The target is a predicted phage repressor from bacteria.

Target sequence: MSEETNQLTDMNSECGSSEPYALQVTDNSMEPEFPKDCIVIVDPSGSCVDGQYIFVEYDGVRWFRRFKEIDGDKYLLAVNDEYPEIKLDNSYDVIGIIVQKNVKREITHYN

Starting minibinder sequence: QSPEERELIDMFDVYREALKELGVEEPIIYSLKALRRFYRRNRRGRSKRQLIDGMKELLRAQQ

Co-folded model of the target and the binder:
């Protein structure tokens, strides 16, 4: 079926990758908070805290999810509750933290 | 909305159209600073069509 064919580049080796990136949301897993086709700005970070929206690599897949920590256990949650939670039992790589979204000519800022 | 935020909004309108016309089905990660630099340098004296075409060239060169 459709595979990732976009220009997502491997950011693992770039010293200059500390600057924020633009990314278009392509599915409905983060609706209603992040509607499909909205633009998010990702601040490159190797770490995150409970409650943040993040871009992360886990099990060979890149996920846009909410990071949640409960009693030392870590989870990736979709905003859309039709999607299952993912428990992070193995190593994962935080690509960055969502700091802004643009929806229908409106900007929202996130910590 | 601040003038800076309005500029970003206008720029993202161009960016979304460029992505749509390129036919990209997966997310493109692109430097916000580079997008803003392109937009600021090219917006004067150009139509939206010209900006979209220029941004498509910018995004293709990433490959």
């Amino acid at each position: 079926m459709s595979e990732e064919t976009n220009q997502l580049t491997d950011m693992n080796s770039e010293c200059g990758s500390s600057e924020p990136y633009a990314l278009q949301v392509t599915d409905n897993s983060m609706e209603p908070e992040f509607p499909k086709d909205c633009i998010v700005i990702v601040d490159p970070s190797g770490s995150c805290v409970d409650g943040q929206y993040i871009f992360v690599e886990y099990d060979g897949v890149r996920w846009f999810r909410r990071f949640k920590e409960i009693d030392g256990d870590k989870y990736l949650l979709a905003v859309n509750d039709e999607y299952p939670e993912i428990k992070l039992d193995n190593s994962y790589d935080v690509i960055g933290i969502i700091v802004q979204k643009n929806v229908k000519r409106e900007i929202t800022h996130y910590n | 909305q601040s003038p800076e935020e309005r500029e970003l909004i206008d720029m993202f309108d161009v960016y979304r159209e460029a992505l749509k016309e390129l036919g990209v089905e997966e997310p493109i990660i692109y430097s916000l600073k580079a997008l803003r630099r392109f937009y600021r340098r090219n917006r004067r004296g150009r139509s939206k069509r010209q900006l979209i075409d220029g941004m498509k060239e910018l995004l293709r060169a990433q490959q």

Structures and binding outcomes alike come from computation, and none has been measured.

The first round makes the binder change p.Tyr39Trp in helix 2, where tyrosine has no lasting target contact. Swapping it in is predicted to leave binding about equal, so the starting design remains the current lead. Tryptophan also finds no steady partner, which probably explains the tie, although binder Pro27 loses contact with target Thr26.

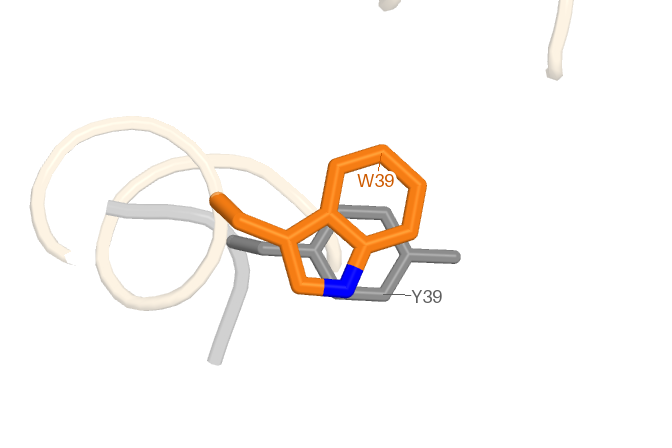
The p.Tyr39Trp site, with the old side chain gray and the new one orange; target residues, blue in close-ups, are too distant to appear. These views use one predicted model apiece and draw its polar contacts as dashes; some don't hold up in repeat predictions, and the text doesn't count them.

The binder is next changed by p.Ile9Glu, replacing a helix 1 isoleucine that rests against target Arg105 and Ile107. What follows is a predicted impairment of binding, and the change is dropped. The variant cannot be placed reliably on the target, so its contacts are unknown. A charged group may be ill suited to the hydrocarbon portions of those target side chains.

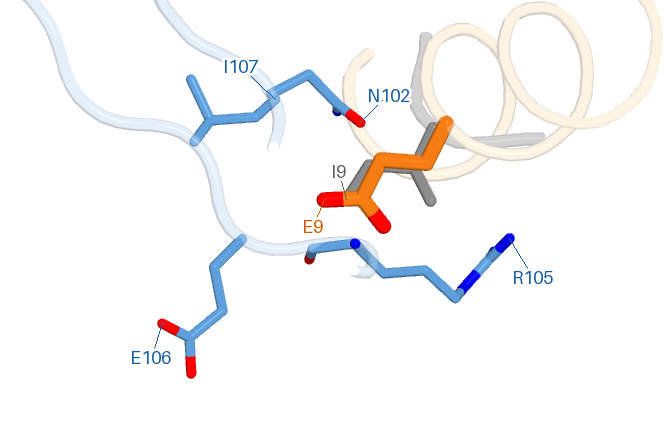
The p.Ile9Glu site with target Asn102, Arg105, Glu106 and Ile107.

In p.Leu8Met, the helix 1 leucine that meets target Ile107 becomes methionine. All told, the variant is expected to bind much like the current lead and is not retained. Methionine only grazes target Gln100, while binder Lys33 gains contact with target Glu19, possibly offsetting the lost packing.

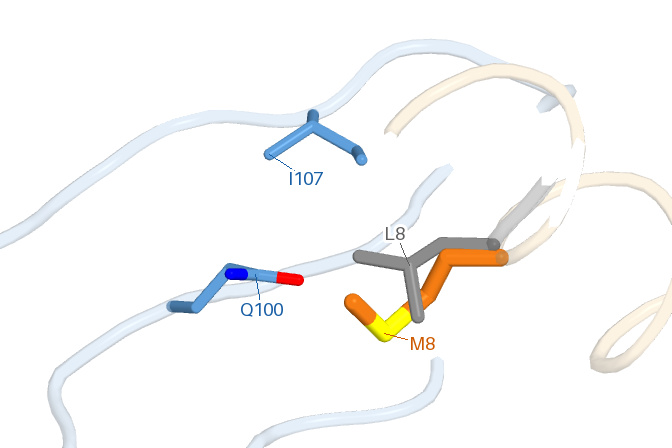
The p.Leu8Met site with target Gln100 and Ile107.

The change p.Val24Leu alters a binder loop residue with no persistent target contact. It renders the binder about equally potent in the prediction, and the current lead stands. Leucine likewise fails to engage the target, and the contact between binder Lys33 and target Glu19 appears again without evident benefit.

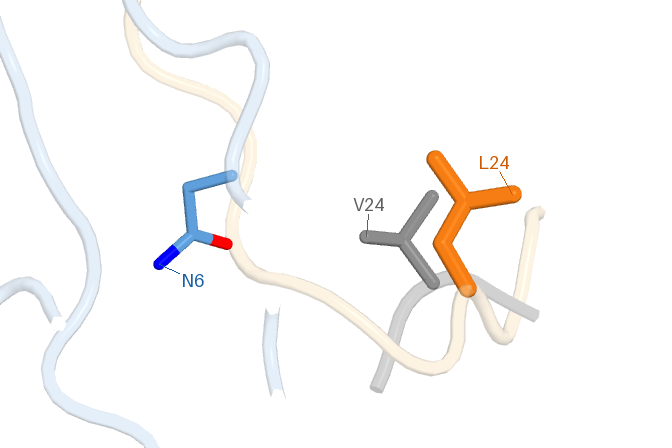
The p.Val24Leu site with target Asn6.

The next round tests p.Ile9Met, where isoleucine lies against target Arg105 and Ile107. The swap is predicted to leave an about equally good binder, so isoleucine stays. Methionine keeps both contacts and adds a backbone hydrogen bond with Arg105, while binder Pro27 parts from target Thr26. A flexible nonpolar chain seems an adequate substitute here.

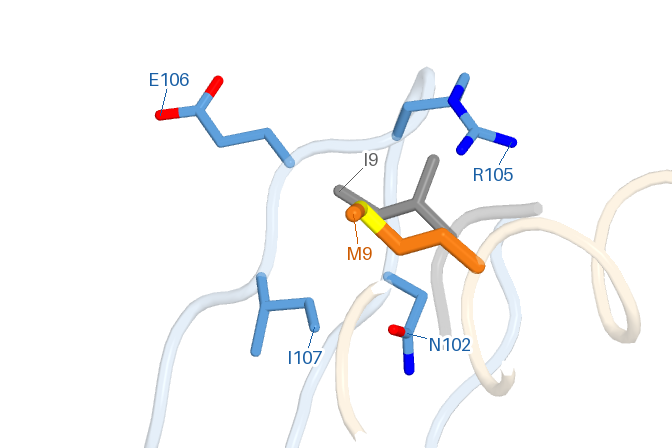
The p.Ile9Met site with target Asn102, Arg105, Glu106 and Ile107.

The binder is then changed by p.Ile29Met in the loop, where isoleucine contacts target Tyr21 and Phe55. What follows is a large predicted enhancement of binding, and this variant becomes the current lead. Methionine retains both aromatic partners and also reaches target Leu23 and Ile95. Its longer, unbranched chain probably covers more of this hydrophobic patch on the target's strands.

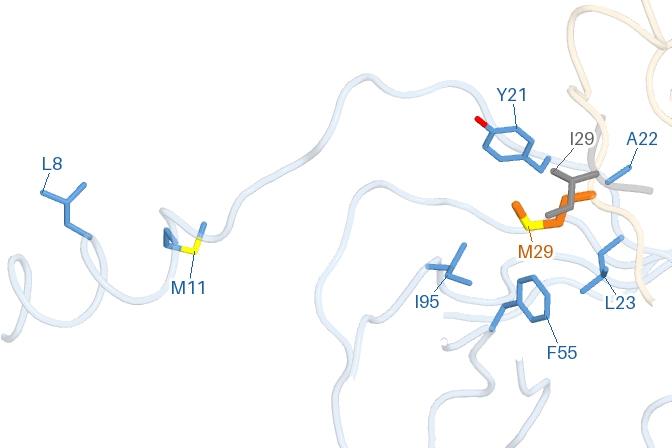
The p.Ile29Met site with target residues including Tyr21, Leu23, Phe55 and Ile95.

With Met29 in place, p.Ser31Arg replaces a binder loop serine that hydrogen bonds to target Glu19. Overall, the variant's modelled binding is little different, and serine is kept. Arginine gives up the hydrogen bond and leans on target Tyr21, plausibly trading one modest interaction for another.

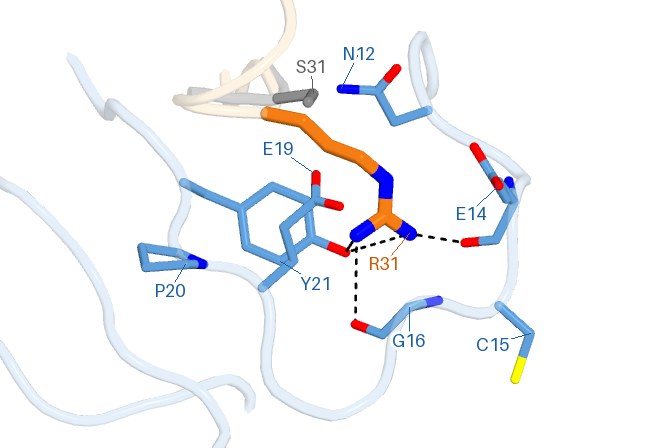
The p.Ser31Arg site, with the old binder overlaid on the new pose, near target Glu19, Pro20 and Tyr21.

The change p.Ile9Leu puts an isomer in place of the isoleucine touching target Arg105 and Ile107. It is predicted to render the binder less potent than the current lead and is discarded. Leucine keeps both partners, adds target Asn102 and forms a backbone hydrogen bond with Arg105, so the contacts do not explain the decline.

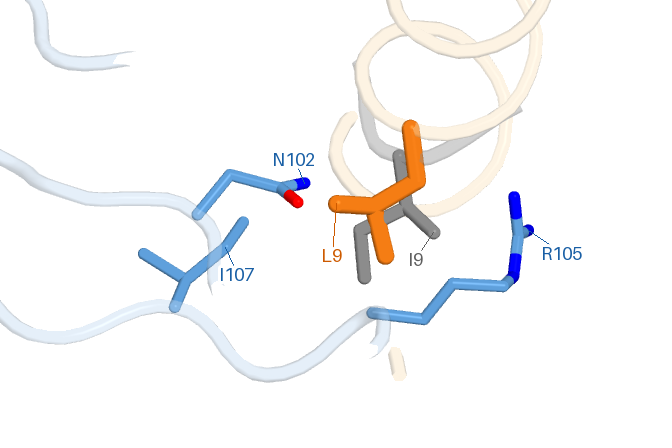
The p.Ile9Leu site with target Asn102, Arg105 and Ile107.

Next, p.Met29Leu replaces the methionine seated among target Tyr21, Leu23, Phe55 and Ile95. Swapping it in is predicted to give a stronger binder, which becomes the current lead. Leucine exchanges Ile95 for target Val42 while holding the other partners, and binder Pro27 now meets target Phe55. Leucine may fit the patch with less flexibility to lose than methionine, while branching farther from the backbone than isoleucine.

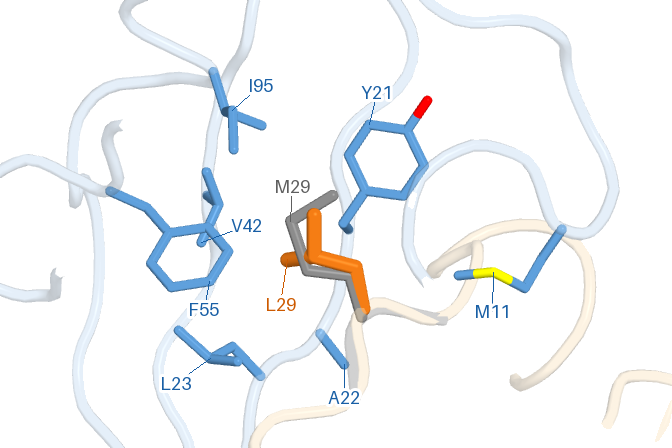
The p.Met29Leu site, with the old binder overlaid on the new pose, near target Tyr21, Leu23, Val42, Phe55 and Ile95.

The Leu29 binder is changed by p.Leu8Phe, at a leucine that now only brushes target Gln100. The predicted consequence is impaired binding, and leucine stays. Phenylalanine makes only glancing contact with target Gln100, Asn102 and Ile107, suggesting that the rigid ring adds bulk without finding a place to settle.

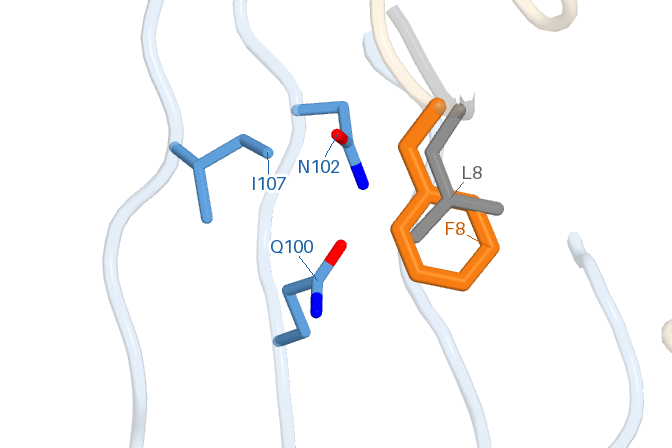
The p.Leu8Phe site with target Gln100, Asn102 and Ile107.

In p.Phe12Leu, helix 1 loses a ring that lies across target Ala22, Ile39, Ile41 and Asn102. On balance, the variant is computed to bind about as well, and the current lead is unchanged. Leucine holds only Ile39 and Asn102. Binder Glu5 also loses its hydrogen bond to target His109, and binder Asp13 its salt bridge to target Arg105. Why these losses cost so little is unclear.

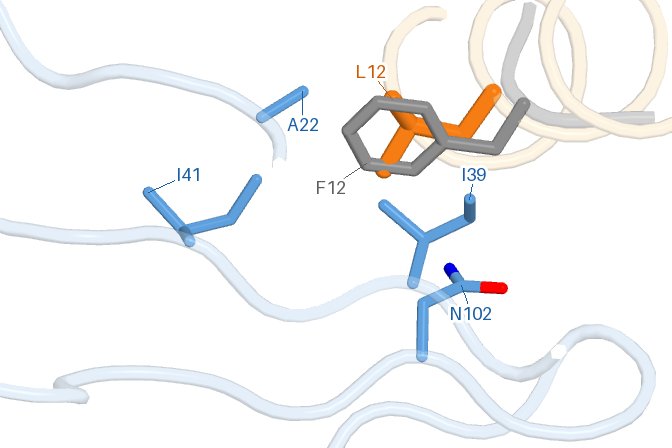
The p.Phe12Leu site with target Ala22, Ile39, Ile41 and Asn102.

The change p.Leu29Glu replaces the leucine contacting target Tyr21, Leu23, Val42 and Phe55. It is expected to render the binder far less potent and is rejected. Glutamate forms a salt bridge with target Arg62 but keeps only Tyr21 of the former partners. Binder Phe12, Pro27 and Leu32 lose target Ala22, Phe55 and Pro20, respectively, though binder Leu8 regains target Ile107. The salt bridge apparently cannot repay the lost hydrophobic packing.

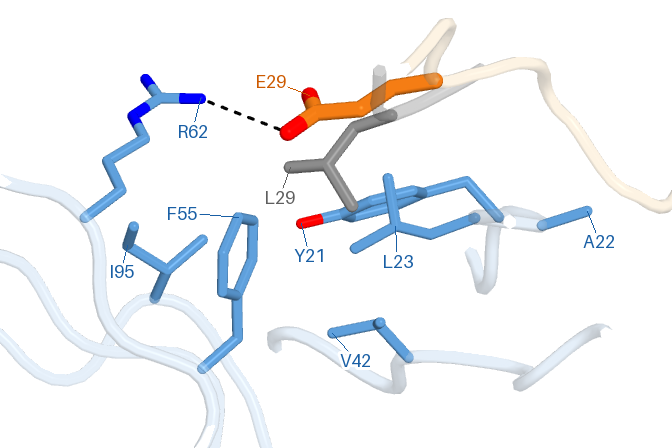
The p.Leu29Glu site with target residues including Tyr21, Leu23, Val42, Phe55 and Arg62.

The following round tests p.Arg16His in helix 1, where arginine hydrogen bonds to target Asn102. This swap is predicted to leave a weaker binder and is not adopted. Histidine lacks that bond and merely skims target Gln24, Asp37 and Ile39, while binder Gln1 gains a hydrogen bond to the backbone of target Arg105. The ring may sit awkwardly on this surface.

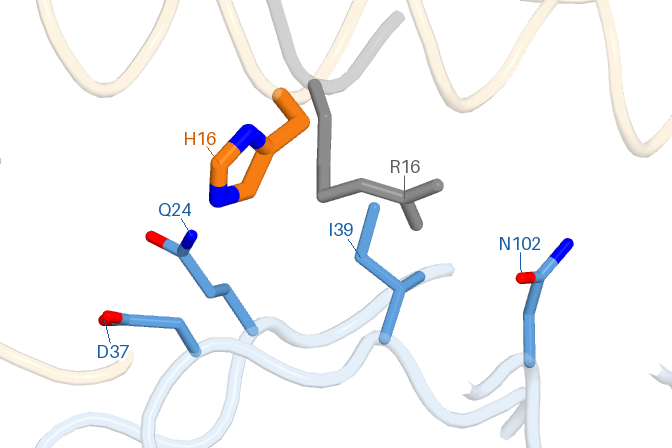
The p.Arg16His site with target Gln24, Asp37, Ile39 and Asn102.

The binder is changed by p.Arg16Ala, replacing the same arginine bonded to target Asn102. What follows is essentially no net effect on predicted binding, and arginine remains. Alanine scarcely reaches target Gln24 and Ile39. Binder Leu8 and Lys33 gain contact with target Ile107 and Glu19, respectively, while binder Glu5 loses its bond to target His109 and binder Phe12 leaves target Ala22. The arginine's hydrogen bond thus seems dispensable, and its loss alone is unlikely to explain the histidine result.

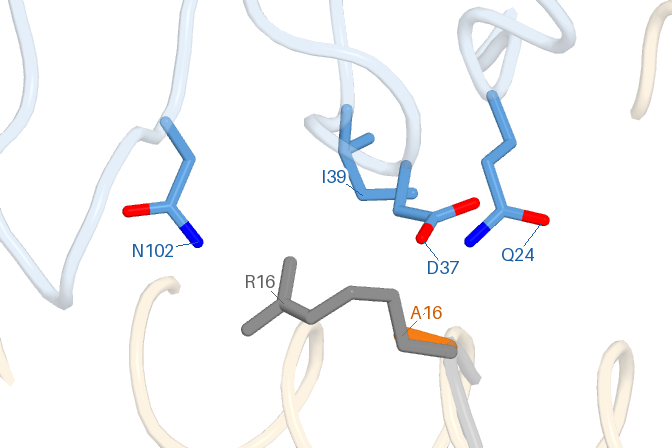
The p.Arg16Ala site with target Gln24, Asp37, Ile39 and Asn102.

In p.Tyr15Phe, the hydroxyl is removed from a helix 1 ring resting on target Ala22 and Ile39. All told, the variant is predicted to bind more strongly and becomes the current lead. Phenylalanine keeps both contacts, and binder Leu32 gains target Tyr21. This nonpolar surface may prefer a ring with no hydroxyl to draw out of water.

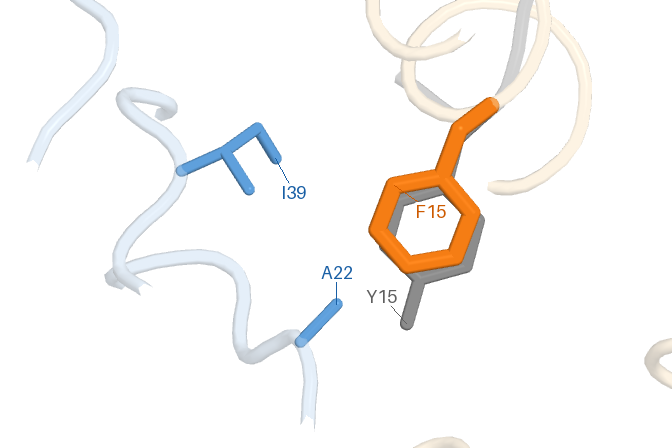
The p.Tyr15Phe site with target Ala22 and Ile39.

The change p.Glu26Gln neutralizes a binder loop residue in faint contact with target Thr26. It leaves modelled potency about level with the current lead and is not carried forward. Glutamine touches Thr26 just as lightly, so charge probably matters little here.

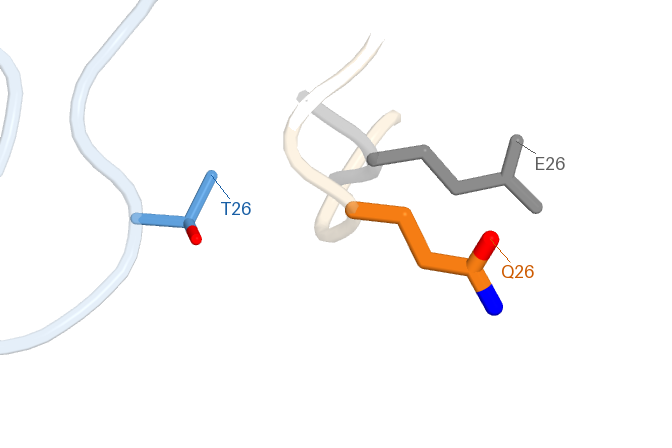
The p.Glu26Gln site with target Thr26.

Another round introduces p.Ile9Tyr at the isoleucine lying against target Arg105 and Ile107. Swapping it in is predicted to weaken binding, and isoleucine is retained. Tyrosine preserves both contacts and hydrogen bonds to the Arg105 backbone, but binder Phe12 loses target Ala22. The large ring may nudge the helix away from its preferred fit.

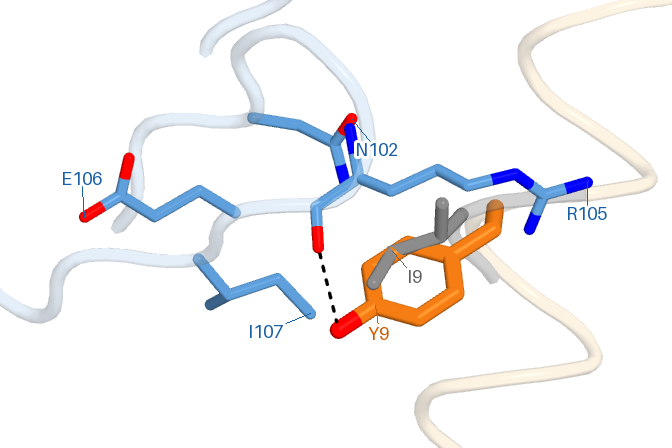
The p.Ile9Tyr site with target Asn102, Arg105, Glu106 and Ile107.

The best design carries p.Tyr15Phe and p.Ile29Leu, the latter reached through methionine. Its interface is modelled with confidence, and it is predicted to bind far better than the starting design.

Final sequence: QSPEERELIDMFDVFREALKELGVEEPILYSLKALRRFYRRNRRGRSKRQLIDGMKELLRAQQ

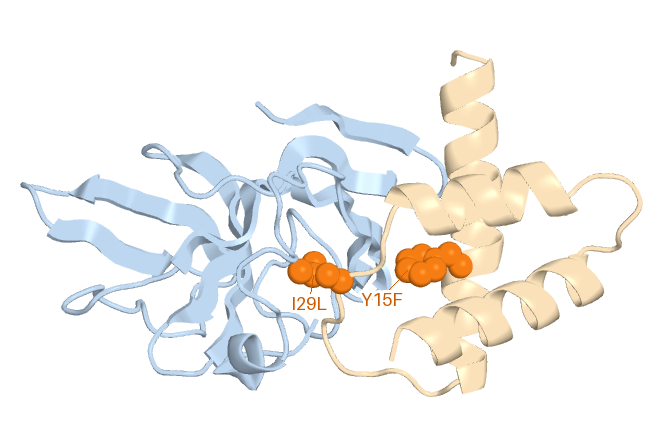
The final complex, with the target pale blue, the binder pale orange and the changed side chains, Phe15 and Leu29, as orange spheres.

For this target, the predictions chiefly favor a well-fitting hydrophobic side chain at binder position 29, against target Tyr21, Leu23, Val42 and Phe55, with leucine ahead of methionine and both well ahead of isoleucine. They also favor phenylalanine over tyrosine at position 15, against target Ala22 and Ile39. Position 12 accepts phenylalanine or leucine, and position 9 isoleucine or methionine. The modelled interface further includes backbone hydrogen bonds from binder Tyr30 and Leu32 to target Ala22 and Pro20, and salt bridges from binder Asp10 and Asp13 to target Arg105 and from binder Lys33 to target Glu19, though no round changes these residues.

The predictions disfavor glutamate at binder position 29 most strongly, and also glutamate, leucine or tyrosine at 9, phenylalanine at 8 and histidine at 16. Extra contacts alone are no assurance of improvement: the predicted gains come from matching nonpolar side chains to the nonpolar surface of the target's strands.